Biochemist: The target is a thioredoxin from Enterobacterales: MAEMKDYSENNFHEVEWEEGISVVRFHAPWCPPCRSSSDVFEKFAEGLDASVHAGRVNTDTAPALAVRYEIWGLPTVIMFRDGQEVKRINGVKSLSVYRNAFEKI

The starting nanobody, numbered sequentially rather than by an antibody scheme, is: QVQLQESGGGLEQPGGSLRLSCATSGVISNLYAVGWYRQAPGKQRELVATFLMRSPPVYADFVEGRFTISRDNAKNTVYLQMNGLRPEDTAVYYCHAVELGDDWWNSYRYWGQGTQVTVSS

Folding the sequences together gives this model.
Amino acid sequence: MAEMKDYSENNFHEVEWEEGISVVRFHAPWCPPCRSSSDVFEKFAEGLDASVHAGRVNTDTAPALAVRYEIWGLPTVIMFRDGQEVKRINGVKSLSVYRNAFEKI
Amino acid sequence: QVQLQESGGGLEQPGGSLRLSCATSGVISNLYAVGWYRQAPGKQRELVATFLMRSPPVYADFVEGRFTISRDNAKNTVYLQMNGLRPEDTAVYYCHAVELGDDWWNSYRYWGQGTQVTVSS
């Protein structure tokens, strides 16, 4: 079972510089839909193979990442393959939306 | 519905300074993001500096400490102090704002008309 990481500018190289798949959720503490939907993404991440990097970015503490990836709404999930963005899911979505998106990358 | 009006551009010599202003029609502290982009001829529009809510401002690497973004919430105005100007800073500078909808993920992006900054050699 993959553990959910908290990414910041200091450790985001684990997503950007490495081969493999990463799924990353951008959120903020002041964002009510972020708080109300966090369990769905966590459940999605728990179902992923341990080789998948799963994590979240708090846009309040890591604003440079939010700007780099043009996060203009919350929550936003980005899926990476070999350090490159391959899928972006905006807003509150169901577990099946995340699973279907993941299967296609 | 957010209107943005830039001012303060002009012609400067290398090493000179300019202060850009962006007046907004909305409450600036309610914006998700407010900041500056630029576009040089033949290039894509690129970030210069922006606020993202209450976090510290984000600067593009090329700024190299020469520019400072600031805001005056009472005047609903954001500023860009540009020091140490170089010819490669020549571009149209655009104010940019992001307003979140009630669902927090839908957003509205607004651009000003731009103000020309020209740095001669």

How does it sit?

Structural biologist: Every structure and binding effect here comes from calculation, not experiment. The nanobody's Y32 and A33 in CDR1, with H96, V98, S107 and R109 in CDR3, gather around target W72. Its Y32, M53, L100 and W104 meet target W30. Framework L47 and much of CDR2 cover a helical patch formed by target P63, A64 and V67.

Biochemist: The first candidate carries M53->Y in CDR2, where the methionine rests against target W30. What happens?

Structural biologist: Predicted affinity rises, and this becomes the incumbent, the design to beat. Tyrosine keeps the W30 contact, and its flat ring may suit the indole better than a flexible chain does. Elsewhere, binder S107 settles against target W72, while binder Y32 loses a hydrogen bond to the target's I71 backbone.

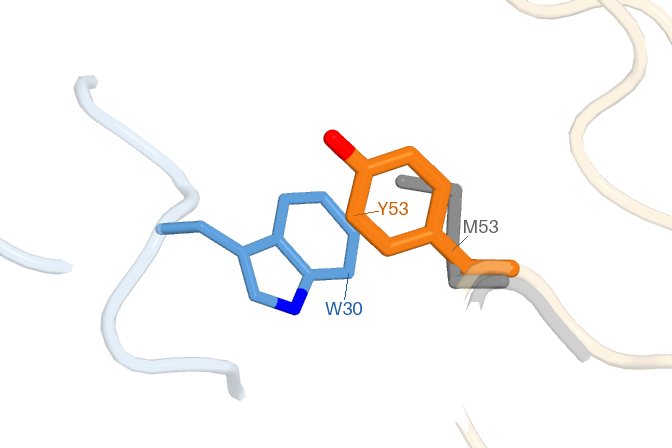
M53->Y beside target W30, with the old side chain gray, the new one orange and target residues blue. Each close-up shows one of several predicted models, with close polar atoms joined by dashes; the discussion ignores those that don't recur across predictions.

Biochemist: What about W105->F in CDR3? The tryptophan spans target P33, N90, G91 and V92.

Structural biologist: That is predicted to be neutral, so the incumbent stays. Phenylalanine retains only G91, which suggests that the larger ring's extra reach adds little.

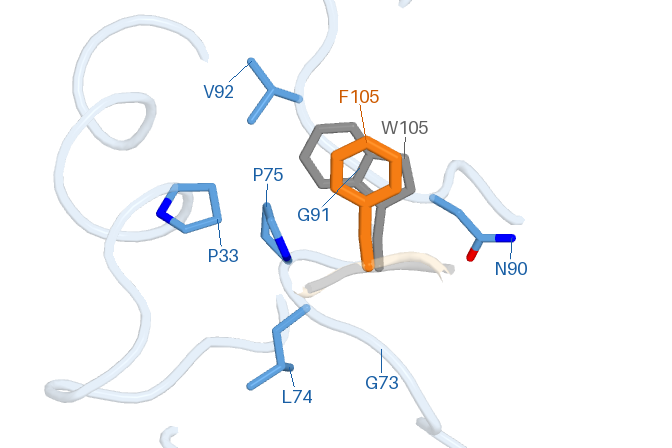
W105->F with target P33, N90, G91 and V92.

Biochemist: In the incumbent, CDR3's L100 only grazes target W72 and G73. How does L100->Y fare?

Structural biologist: It is predicted to be severely damaging and is dropped. Tyrosine reaches target W30 and G73, but binder T50 loses target V67, and binder W105 loses target N90. The rigid ring may push the nanobody out of its seat.

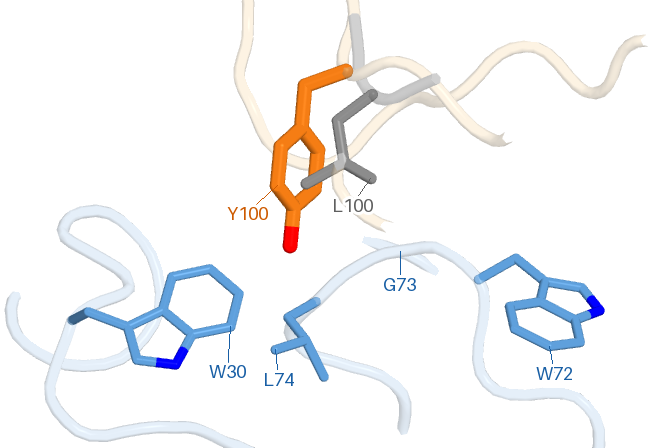
L100->Y with target W30, W72 and G73.

Biochemist: S107 in CDR3 lies against target W72 and hydrogen-bonds to its backbone. What does S107->T do?

Structural biologist: Predicted affinity falls, so serine stays. Threonine merely brushes W72 and G73, without the hydrogen bond. Its extra methyl probably keeps the hydroxyl from approaching the backbone.

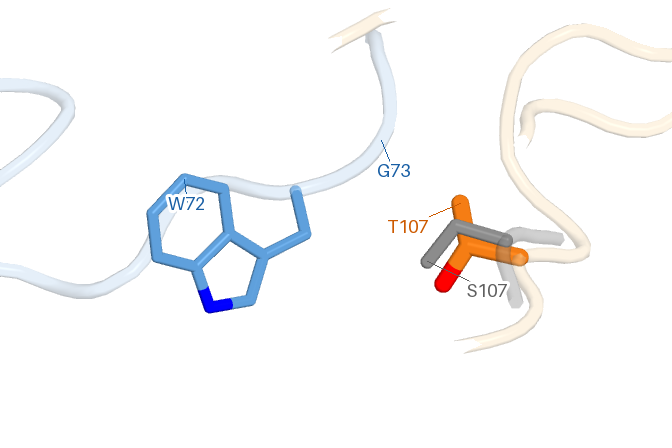
S107->T with target W72 and G73.

Biochemist: And Y32->H in CDR1, where tyrosine touches both target W30 and W72?

Structural biologist: The edit is predicted to be deleterious and is not kept. Histidine touches both tryptophans and hydrogen-bonds to the W72 backbone, but binder S107 loses its own bond there. That may be a poor trade, especially with a smaller, more polar ring between the indoles.

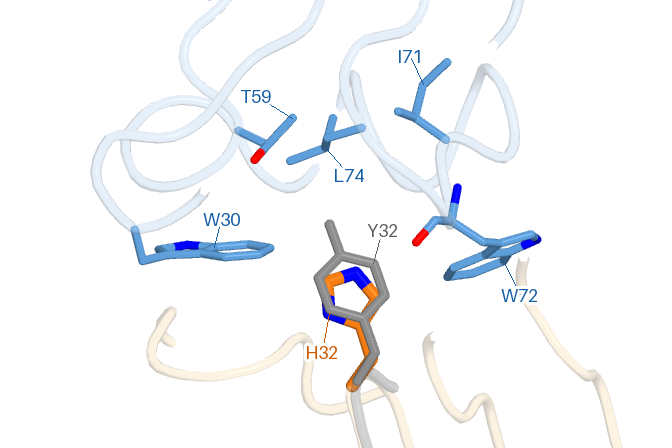
Y32->H with target W30, I71 and W72.

Biochemist: Y53->F removes the hydroxyl from the CDR2 ring lying on target W30. Does it matter?

Structural biologist: Predicted affinity holds steady, and tyrosine remains. Phenylalanine still meets W30, and binder W105 gains a backbone hydrogen bond with target L74. The hydroxyl appears dispensable.

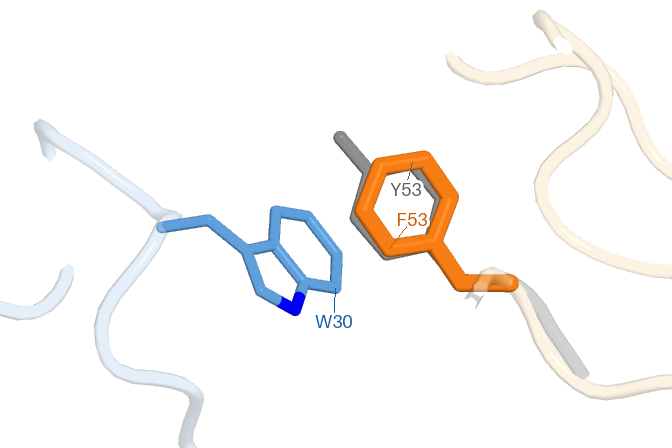
Y53->F beside target W30.

Biochemist: Then L100->M, replacing the leucine that skims target W72 and G73?

Structural biologist: It is predicted to be tolerated, with no gain, so leucine stays. Methionine contacts target W30, while binder W105 loses target N90. Tyrosine causes that loss too, so it hardly explains tyrosine's penalty. More likely, a flexible chain fits where a ring cannot.

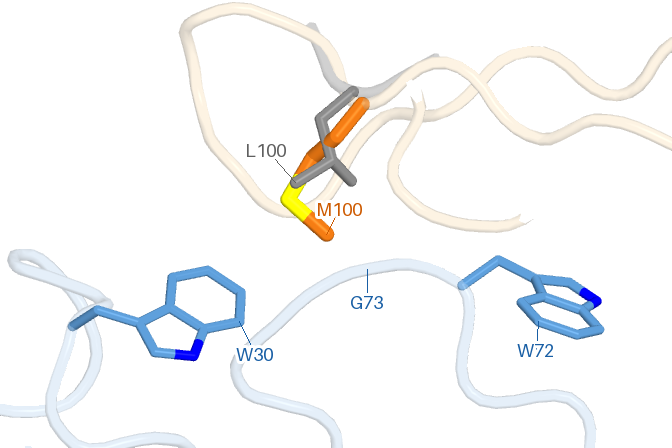
L100->M with target W30, W72 and G73.

Biochemist: R109->E reverses a charge in CDR3. The arginine forms a salt bridge with target E70 and leans on target W72.

Structural biologist: The reversal is predicted to be beneficial, giving a new incumbent. Glutamate gives up the salt bridge but keeps W72, and binder L52 gains target V67. Exposed salt bridges often contribute little, though these contacts don't fully explain why an acid is favored near E70.

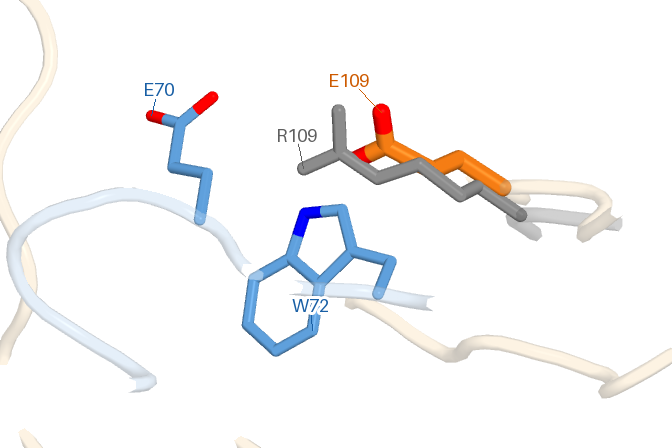
R109->E with target E70 and W72.

Biochemist: H96, at the base of CDR3, also touches target W72. What comes of H96->Y?

Structural biologist: Predicted affinity falls sharply, and histidine is retained. Tyrosine still touches W72, and binder Y37 even gains a hydrogen bond to target E70. The contacts don't account for the drop, although the larger ring may crowd the space around W72.

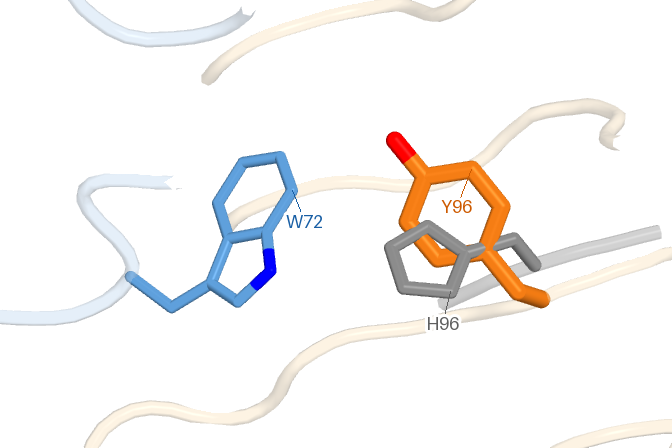
H96->Y beside target W72.

Biochemist: How about Y53->W, enlarging the ring that faces target W30?

Structural biologist: The predicted effect is neutral, leaving the incumbent in place. Tryptophan meets the same partner. With phenylalanine also level, aromatic character seems to matter more than ring size.

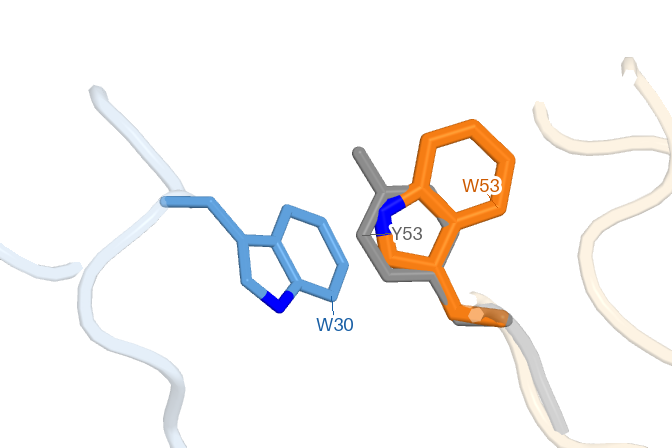
Y53->W beside target W30.

Biochemist: V58 in CDR2 nestles against target P63, A64 and V67. What follows from V58->M?

Structural biologist: That candidate is set aside, as the edit is predicted to be strongly deleterious. Methionine keeps P63 and V67 but loses A64, while binder R54 picks up target W30. The helical patch probably suits a compact, branched side chain better than a long one.

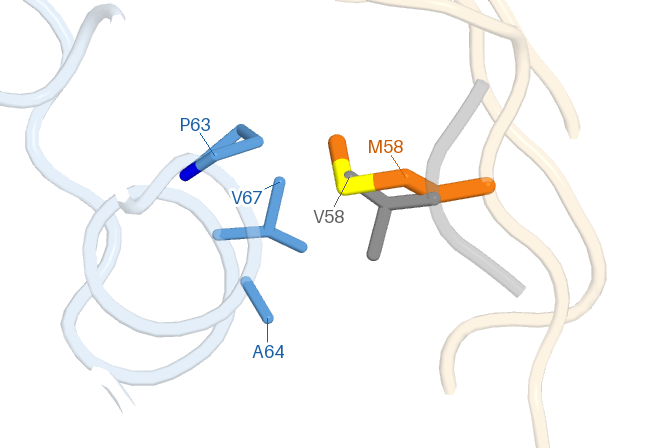
V58->M with target P63, A64 and V67.

Biochemist: E109->D shortens the CDR3 acid resting on target W72. What is the result?

Structural biologist: Predicted affinity falls, so glutamate stays. Aspartate has no lasting contact with the target. Negative charge alone seems insufficient, and the extra methylene probably lets glutamate reach the indole.

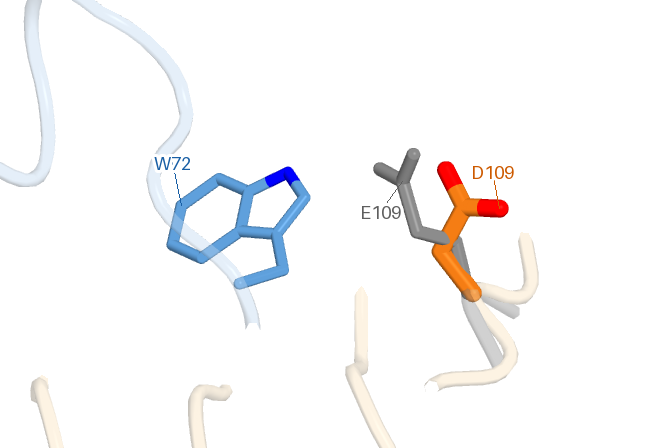
E109->D beside target W72.

Biochemist: Now W104->Y in CDR3. The tryptophan covers target W30, C31, P32 and P33, and its backbone hydrogen-bonds to that of target L74.

Structural biologist: This is predicted to be advantageous and becomes the incumbent. Tyrosine preserves all those interactions. Binder S55 gains a hydrogen bond to the target's D60 backbone, and binder W105 gains a backbone bond with L74 while losing target N90. The smaller ring may let the nanobody settle more closely.

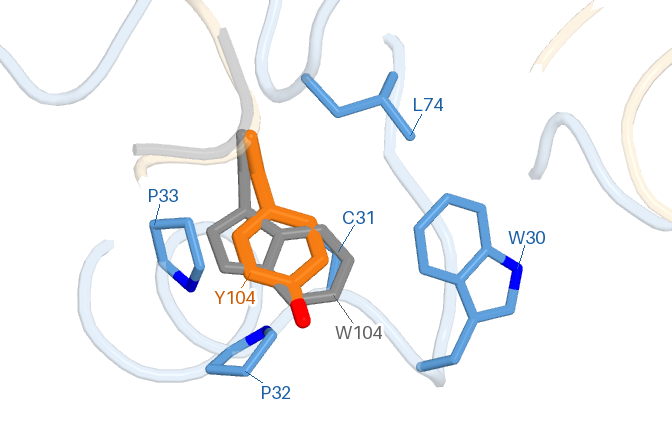
W104->Y with target W30, C31, P32, P33 and L74.

Biochemist: What about Y104->I, replacing the ring that lies across target W30 through P33?

Structural biologist: Predicted affinity is essentially unchanged, and tyrosine is kept. Isoleucine loses C31 and P32 but holds W30, P33 and the backbone bond to L74. Those may be the interactions that count, with no strict need for a ring.

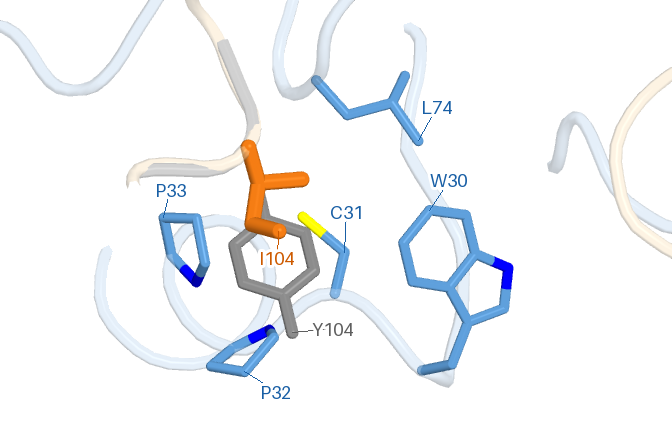
Y104->I with target W30, C31, P32, P33 and L74.

Biochemist: With Y104 in place, what does Y53->W do to the ring on target W30?

Structural biologist: Again it is predicted to be neutral, and the incumbent stands. Tryptophan keeps the W30 contact, and its extra surface apparently finds nothing useful.

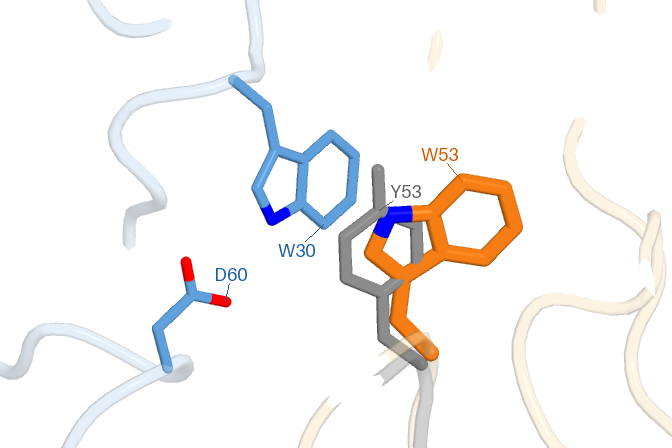
Y53->W with target W30 and D60.

Biochemist: And V58->D, exchanging the valine on target P63, A64 and V67 for an acid?

Structural biologist: Predicted affinity falls steeply, so valine remains. Aspartate touches only A64, and binder S55 loses its bond to the target's D60 backbone. A charge is probably costly against this nonpolar patch. Given the methionine result, both shape and hydrophobicity seem to matter.

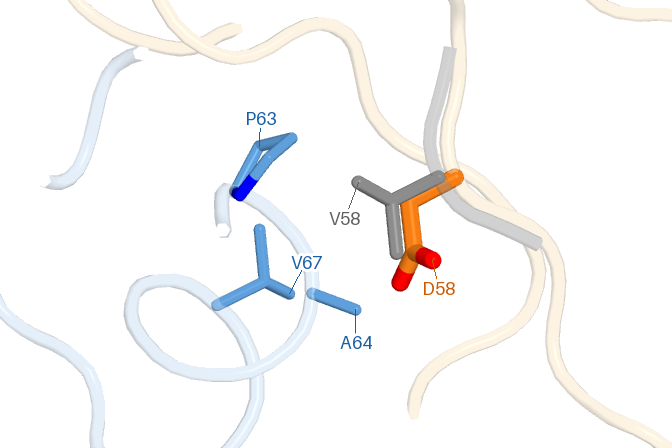
V58->D with target P63, A64 and V67.

Biochemist: Which design comes out best overall?

Structural biologist: The one carrying M53->Y, R109->E and W104->Y. Its predicted binding is far better than the starting design's, and its interface is modelled with confidence. Its sequence is: QVQLQESGGGLEQPGGSLRLSCATSGVISNLYAVGWYRQAPGKQRELVATFLYRSPPVYADFVEGRFTISRDNAKNTVYLQMNGLRPEDTAVYYCHAVELGDDYWNSYEYWGQGTQVTVSS

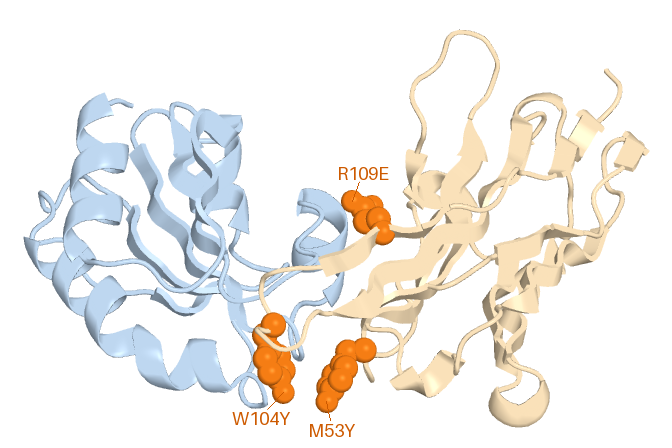
The final complex, with the target pale blue, the binder pale orange and the side chains that differ from the start as orange spheres.

Biochemist: So what does this target want from a binder?

Structural biologist: The predictions favor a close fit around its tryptophans W30 and W72 and its helical patch. For W30, they favor an aromatic ring at binder position 53, with tyrosine, phenylalanine and tryptophan about equal. Tyrosine or isoleucine at 104 covers W30 and P33 while its backbone bonds to target L74, and either tryptophan or phenylalanine serves at 105.

Around W72, they favor the binder's Y32, the modest ring of H96, a small S107 that can bond to the backbone, and a glutamate at 109 long enough to reach the indole. Against target P63, A64 and V67, they favor compact, nonpolar valine at binder position 58.

The binder edits predicted to cost most are tyrosine at 96 or 100 and methionine or aspartate at 58. Histidine at 32, threonine at 107 and aspartate at 109 are also best avoided. Throughout, the predictions reward side chains that fit without disturbing their neighbors more than they reward added bulk.